A nanobody on the helical face of SufBD

The target is the SufBD protein from Bacillota, and the chain used here may be only one domain of it. The binder, a nanobody, covers a surface built mostly from helices. The middle of that surface is greasy, lined with leucine, isoleucine and phenylalanine side chains, while charged residues and a few tyrosines sit around the edges. A good binder has to fill the greasy middle and also make peace with the charged rim.

Both the structures and the binding outcomes described here are computed from models of the two proteins together; none of them is a laboratory measurement. Residues are numbered sequentially along each chain, so the nanobody numbers do not follow an antibody scheme.

Target sequence: MMNDIMKVLRDKDDKKAYAMLKEIIAKSATSEEYYSYFDDFSELMNAKNSYVRIRGFTLCCAQARWDERGKLKNILPGILAQLHDDKPSIRTACLH

Starting nanobody: QVQLQESGGGLVQAGGSLRLSCAASGSIGSIIFMGWYRQAPGKEREQVAGILVERVTSYADSVKGRFTISRDNDTVYLQMNSLKPEDTAVYYCAALALVLGMYGLLKGYWGQGTQVTVSS

A model of the two together, with the target as the first chain:
Amino acid sequence: MMNDIMKVLRDKDDKKAYAMLKEIIAKSATSEEYYSYFDDFSELMNAKNSYVRIRGFTLCCAQARWDERGKLKNILPGILAQLHDDKPSIRTACLH
Amino acid sequence: QVQLQESGGGLVQAGGSLRLSCAASGSIGSIIFMGWYRQAPGKEREQVAGILVERVTSYADSVKGRFTISRDNDTVYLQMNSLKPEDTAVYYCAALALVLGMYGLLKGYWGQGTQVTVSS
């Protein structure tokens, strides 16, 4: 079950990954059930594919209200790296 | 698109205070990070302060204890106290917005900058 979720989140098929992202974000608004996956989501931020990195960042931020262990502070360096990247490639790896 | 509008810069004596504001406008996503950067003449742009999801703050060591970042909705503030001549720079507001269209997109935005000058 968890391996299937992470496999979809790492996939270059944006349609399946987007549907999974949307479901997790929606459930995380009212439930802590995905907070235990924070470290798995954070690992996505190390991927070569920029959309996979963005998915990881987004999913970690979606856990903010449940973050009693203070894990969000660990992803701040990744956020700063995103702001230093002036090139369109980090924001435009979308399918046309 | 997101537009960032900065205000509150100016000339101040050393030891004085300024409060910078940056209002974000637009309709295309949720802003998950806002921050302040600065660039002095001949230097690289550097982070001054940032705030993630209204919870996690970060400060450059050179401003800790003197500067305070805060956020109210889509407006970010930088309270600058005990200003030093070394704080003289152009200060830029920055934001990261999540655009949750069909493909999910993280976009970064910068303001035009506001000059802060601290005289001795």

In the starting model, the nanobody's first loop (CDR1) places Ile32 on the target's Phe57 and Phe33 among the target's Leu76, Ile79, Leu80 and Leu83. From CDR2, Leu52 reaches Phe57, Ile75, Leu76 and Ile79, with Val53 and Val56 beside it. The long CDR3 runs from Leu96, on the target's Leu83, past Met102 and Tyr103, near the target's Lys15 and Asp14, to Leu106, on Ile54 and Phe57. This is the first parent sequence.

The first mutant combines two CDR3 swaps, Y103D and L106W. In the parent sequence, Tyr103 packs against the target's Asp14 and Cys94, and Leu106 against Ile54 and Phe57. The pair is predicted to leave binding about where it was, so the parent sequence stays. Asp103 now leans on the target's Tyr18, while Trp106 keeps Phe57, loses Ile54 and gains a hydrogen bond to Thr58. The gains and losses may simply offset each other.

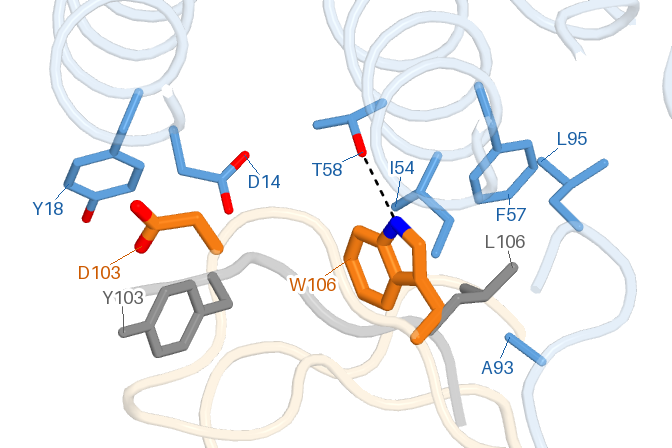
Close-up of Y103D and L106W, with the old side chains in gray, the new ones in orange and target residues including Asp14, Tyr18, Phe57 and Thr58 in blue. Throughout, dashed lines are the polar contacts of just the one model drawn; only those that persist from model to model count as bonds in the text.

Next come two CDR2 swaps, L52H and V56G. Leu52 sits on the target's Phe57, Ile75, Leu76 and Ile79; Val56 touches Leu72, Lys73 and Leu76. This mutant is predicted to diminish binding severely, and neither swap is kept. The model does not settle on a placement reliable enough to read new contacts from. A plausible reason is the loss of greasy surface, since histidine is more polar than leucine and glycine has no side chain, but the two effects cannot be separated.

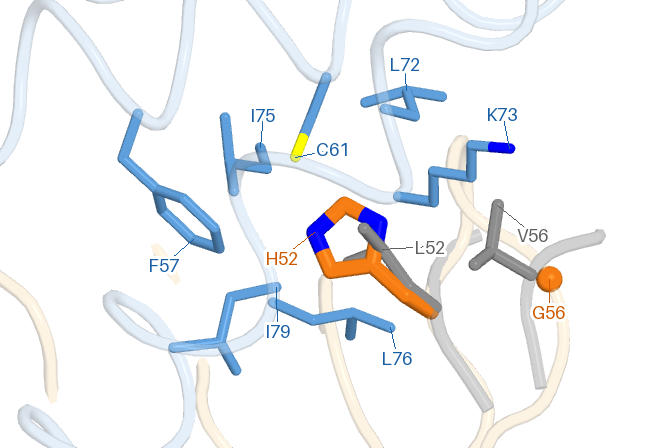
L52H and V56G laid onto the earlier design's pose, near the target's Phe57, Leu72, Leu76 and Ile79.

The third mutant pairs S58E, at the edge of CDR2, with M102P in CDR3. Ser58 only grazes the target's Leu76, and Met102 rests on Lys15. Together they are predicted to boost binding by a large margin, and both enter the parent sequence. Glu58 now packs on Leu76, and Pro102 sits against the target's Asp14 and Tyr18. The nanobody also shifts, giving up a few contacts made by Phe33, Leu52 and Leu106. Proline's compact, nonpolar ring probably suits the tyrosine, though the share owed to each swap is unknown.

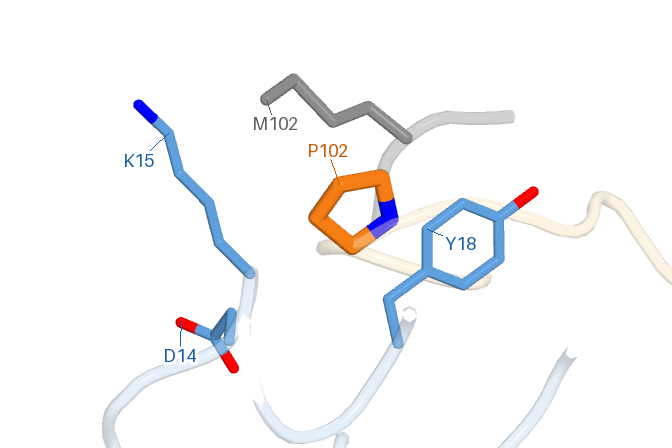
Close-up of M102P beside the target's Asp14, Lys15 and Tyr18.

F33Y and P102D follow. In the new parent sequence, Phe33 packs on the target's Leu76 and Leu80, and Pro102 on Asp14 and Tyr18. Binding is predicted to diminish sharply, so the parent sequence is unchanged. Tyr33 keeps Leu80 but not Leu76, and Asp102 hardly meets Tyr18, although the nanobody's Leu100 picks up that tyrosine. One likely problem is charge: Asp102 brings a negative group close to the target's own Asp14. This pair alone cannot say how much F33Y contributes.

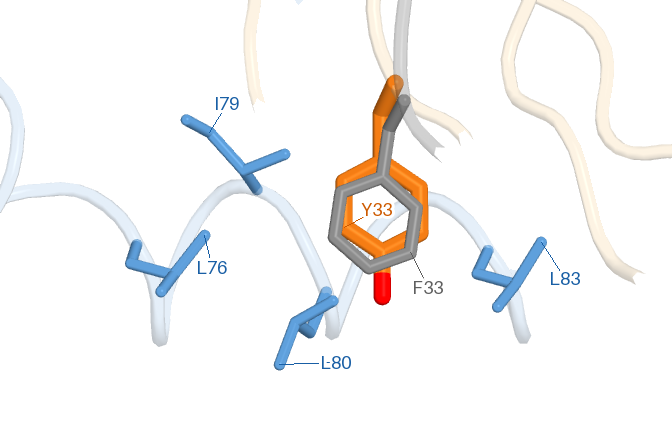
Close-up of F33Y near the target's Leu76, Ile79, Leu80 and Leu83.

Two more CDR3 positions change in the next mutant, L96I and Y103K. Leu96 packs on the target's Ile79 and Leu83, while Tyr103 lies against Asp14 and Tyr51. The combination is predicted to boost binding clearly, and both swaps are carried forward. Ile96 holds the same two contacts as leucine did. Lys103 forms a salt bridge with Asp14 and still packs on Tyr51, and opposite charges offer a sensible explanation. The pose moves as well: the nanobody's Arg55 side chain gains a hydrogen bond to the backbone of the target's Ala64, and Leu106 regains Ile54.

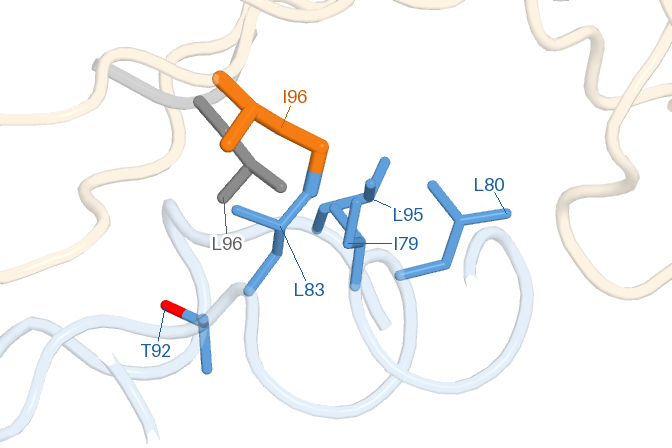
Close-up of L96I near the target's Ile79, Leu80, Leu83, Thr92 and Leu95.

F33Y returns, this time with G104P. Phe33 again covers the target's Leu76 and Leu80, and Gly104 just brushes Tyr51 and Ile54. This mutant, too, is predicted to boost binding clearly, and both swaps join the parent sequence. Tyr33 retains both leucines, and Pro104 packs properly on Tyr51 and Ile54, probably because it offers nonpolar surface that glycine lacks. In the shifted pose, Leu52 trades Ile79 for Cys61, the backbone of Pro102 bonds to the target's Arg55, and the salt bridge from Lys103 to Asp14 is lost.

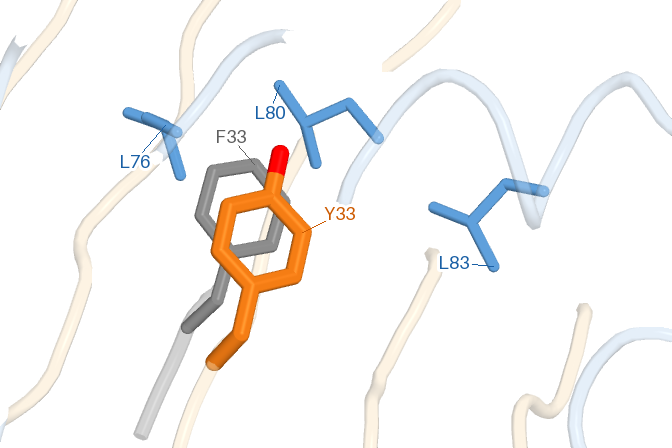
Close-up of F33Y against the target's Leu76, Leu80 and Leu83.

Now V53L in CDR2 is joined by G101S in CDR3. Val53 packs on the target's Cys61, and Gly101 lightly touches Tyr18. There is no predicted change in binding to speak of, and the parent sequence stands. Leu53 still packs on Cys61 and Ser101 still only skims Tyr18, while Leu52 lets go of Cys61. Valine and leucine are both greasy, which may be why the site accepts either.

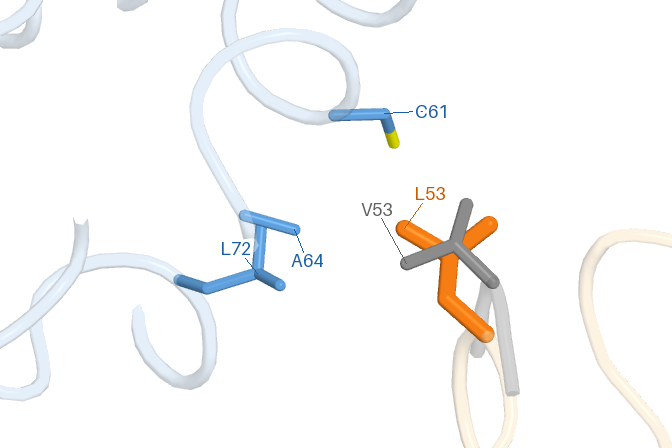
Close-up of V53L near the target's Cys61, Ala64 and Leu72.

G101S appears again, now with I32V in CDR1. Ile32 packs on the target's Phe57, and Gly101 has the same light touch on Tyr18. The mutant is predicted to diminish binding, and it is set aside. Val32 stays on Phe57 and Ser101 makes firmer contact with Tyr18, but Leu52 loses Cys61 and Pro102 loses Asp14 and Lys15. Because G101S made no difference beside V53L, suspicion falls on I32V; valine is smaller and may fill the space by Phe57 less well.

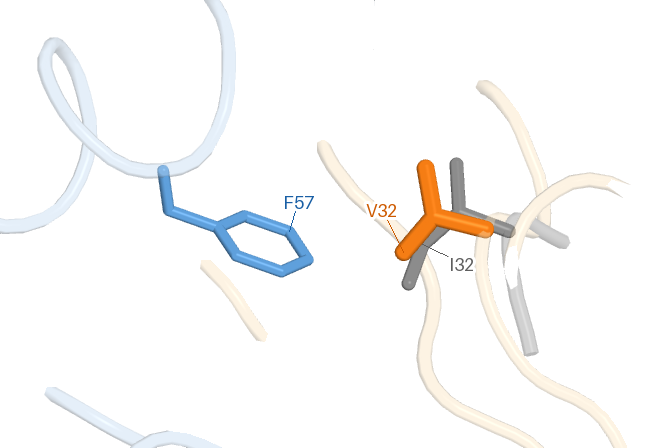
Close-up of I32V beside the target's Phe57.

In the next mutant G101S is paired with A97K, also in CDR3. Ala97 has no steady contact with the target, and Gly101 again just touches Tyr18. Predicted binding holds level, and the parent sequence is retained. Lys97 finds no steady partner either, and Ser101 behaves like the glycine. A side chain that does not meet the target has little chance to help or hurt directly.

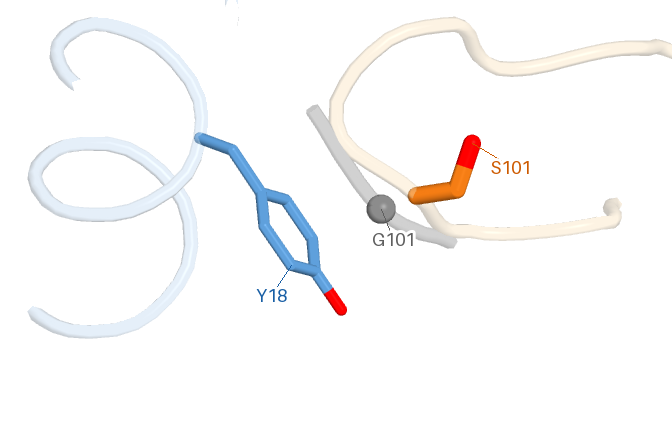
Close-up of G101S near the target's Tyr18.

G101S then meets L105K. Leu105 makes only glancing contact with the target's Ile54, much as Gly101 does with Tyr18. Once more the prediction is essentially flat, and neither swap is adopted. Both new residues keep the same faint contacts. Position 105 probably sits far enough from the greasy middle for a charged lysine to be tolerated.

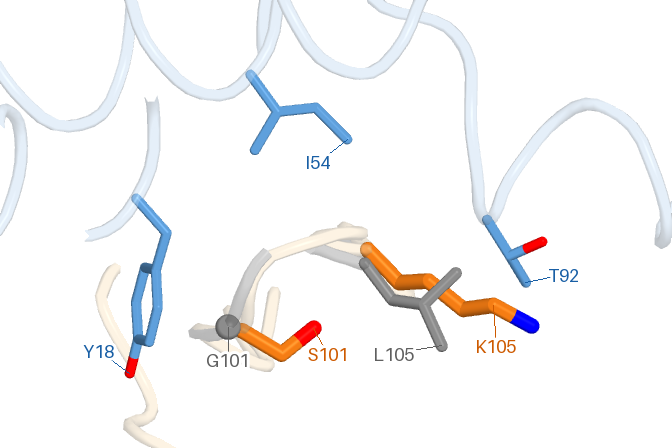
Close-up of L105K and G101S, with the target's Tyr18, Ile54 and Thr92.

R55E and L106H are tested together. The nanobody's Arg55 packs on the target's Ala64 and Arg65, placing two positive charges near each other. Leu106 packs on Ile54 and Phe57 and shares a backbone hydrogen bond with Ala93. The pair is predicted to diminish binding, so the parent sequence remains. Glu55 scarcely reaches Ala64, and His106 touches Ile54, Phe57 and Gln82, without the bond to Ala93. Histidine's polarity may suit this greasy patch poorly, but the pair leaves the blame open.

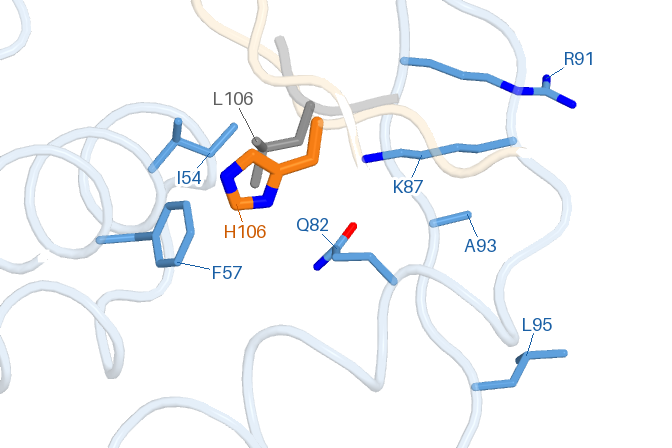
Close-up of L106H among the target's Ile54, Phe57, Gln82, Ala93 and nearby residues.

V53L comes back with L105K. Val53 packs on the target's Cys61, and Leu105 grazes Ile54. Predicted binding barely moves, and the parent sequence is kept. Leu53 holds Cys61 and Lys105 still grazes Ile54, even though the pose shifts and Leu52 loses its own contact with Cys61. The likely reading is that the swaps preserve what little these two positions contribute.

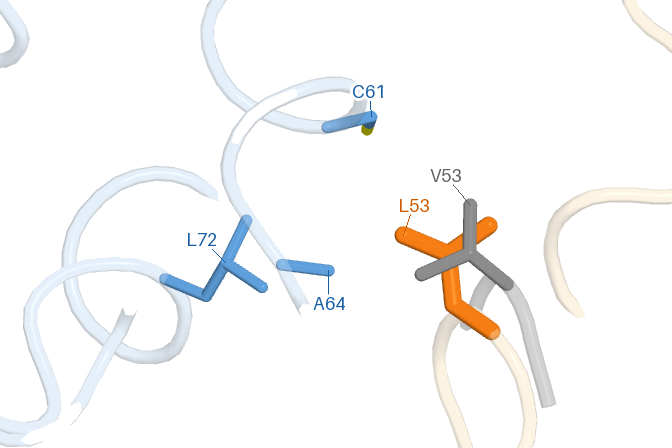
Close-up of V53L near the target's Cys61, Ala64 and Leu72.

R55T is next, again alongside L105K. Arg55 lies on the target's Ala64 and Arg65, and Leu105 has its usual faint contact with Ile54. The outcome is predicted to be a draw, and the parent sequence does not change. Thr55 only brushes Ala64, and Leu52 drops Cys61. Losing arginine's packing may be balanced by removing a positive charge from beside the target's Arg65.

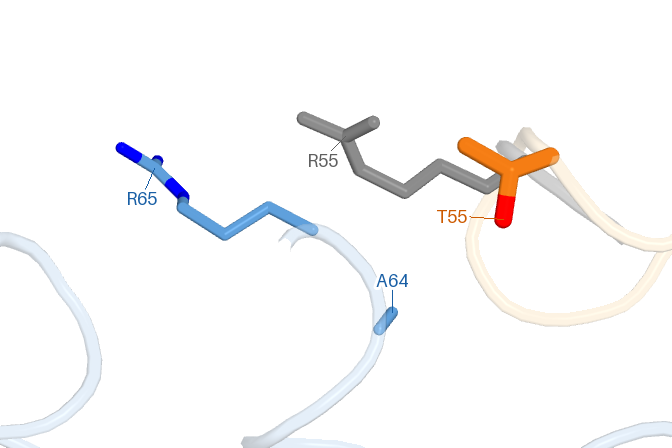
Close-up of R55T near the target's Ala64 and Arg65.

L100P and P102A alter the tip of CDR3. Leu100 loosely touches the target's Tyr18, Leu21, Ile25 and Thr58. Pro102 packs on Asp14, Lys15 and Tyr18, and its backbone bonds to the target's Arg55. This mutant is predicted to diminish binding drastically and is not carried forward. Pro100 has no steady contact, and Ala102 is left with a backbone hydrogen bond to Tyr18. The pose shifts, and Ile32, Leu52 and Val53 all lose contacts. Alanine's smaller side chain may explain the missing packing at 102, but the swaps cannot be judged separately.

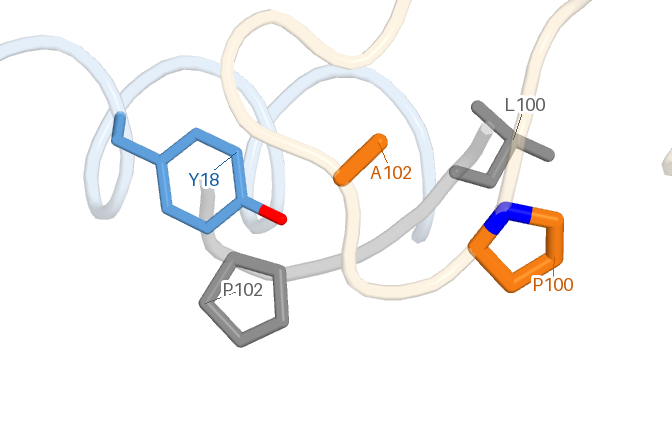
P102A and L100P, with the old binder laid onto the new pose, near the target's Tyr18.

I32V reappears with Y33E. Ile32 packs on the target's Phe57, and Tyr33 on Leu76 and Leu80. Binding is predicted to fall a long way, leaving the parent sequence in place. Val32 keeps Phe57, but Glu33 abandons both leucines and barely meets Arg91. Lys103 recovers its salt bridge with Asp14, evidently without making up the difference. A negative charge is probably a poor substitute for an aromatic ring beside leucines.

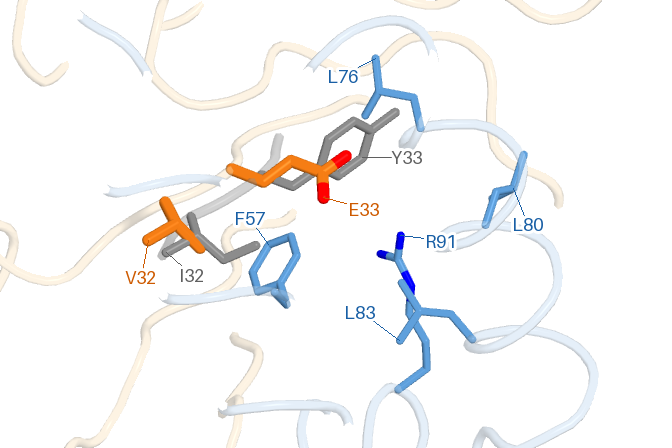
Close-up of Y33E and I32V, with the target's Phe57, Leu76, Leu80, Leu83 and Arg91.

Y33E is tried again, with L52M. Tyr33 covers the target's Leu76 and Leu80, while Leu52 packs on Phe57, Cys61, Leu72 and Leu76. The prediction is a severe drop in binding, and both swaps are left out. The modelled placement is too uncertain to show what the new side chains touch. The charge at 33 is again a reasonable suspect; the effect of methionine at 52 stays unresolved.

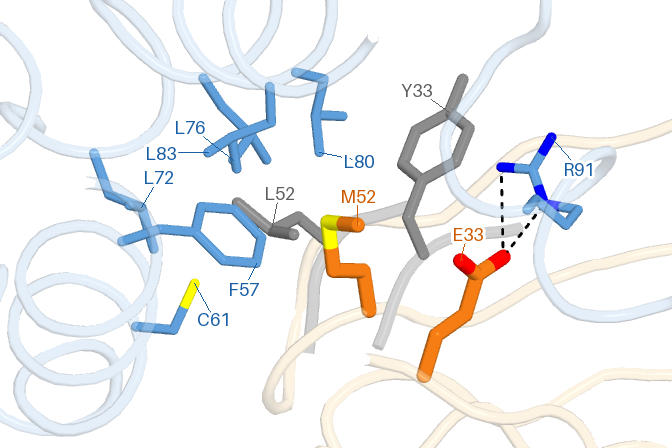
Close-up of L52M and Y33E near the target's Phe57, Cys61, Leu76, Leu80 and Arg91.

L52P and I96S make up the next mutant. Leu52 has the same four greasy contacts, and Ile96 packs on the target's Leu83. Predicted binding is greatly diminished, and the parent sequence survives intact. Pro52 keeps only Leu76, Ser96 barely reaches Leu83, and the nanobody's Arg55 loses Ala64. Both swaps shrink the greasy contact, a likely common cause.

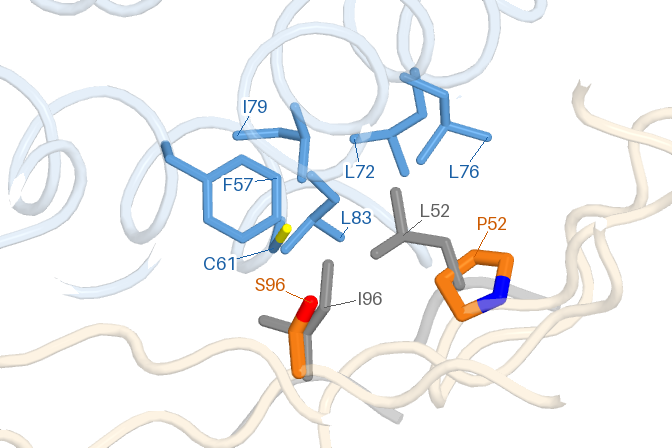
Close-up of L52P and I96S, with the target's Phe57, Cys61, Leu72, Leu76, Ile79 and Leu83.

That was the last mutant. The best design overall is the parent sequence that emerged from F33Y with G104P, carrying six swaps in all: F33Y, S58E, L96I, M102P, Y103K and G104P. It is predicted to bind far better than the starting nanobody.

Final nanobody: QVQLQESGGGLVQAGGSLRLSCAASGSIGSIIYMGWYRQAPGKEREQVAGILVERVTEYADSVKGRFTISRDNDTVYLQMNSLKPEDTAVYYCAAIALVLGPKPLLKGYWGQGTQVTVSS

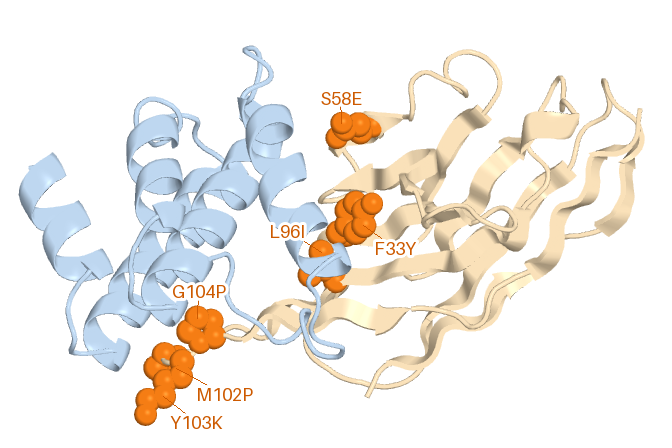
The whole final complex, target in pale blue and binder in pale orange, with the side chains that differ from the start shown as orange spheres.

What does this target want from a binder? The predictions favor a greasy core first. Nanobody position 52 looks best as leucine, spread over the target's Phe57, Cys61, Leu72 and Leu76; histidine, methionine and proline each appear in a sharply weaker mutant, though always with a partner swap. Position 33 calls for an aromatic ring against Leu76 and Leu80. Tyrosine is in the best design, while glutamate features in two large losses. Isoleucine seems preferable to valine at 32, and a greasy residue such as leucine or isoleucine is the safer choice at 96. Position 53 accepts valine or leucine, and 106 accepts leucine or tryptophan, with histidine doubtful.

Around the rim, the predictions favor proline at 102, near Asp14 and Tyr18, and proline at 104, on Tyr51 and Ile54. Lysine at 103 suits the neighborhood of Asp14, even though its salt bridge comes and goes between models. Glutamate at 58 belongs to a strongly improved pair, so it is worth keeping, with its own share unproven. Positions 97, 101 and 105 tolerate change and offer little leverage. The main things to avoid are charge facing the leucines, a negative group at 102 beside Asp14, and swaps that strip greasy surface from the center.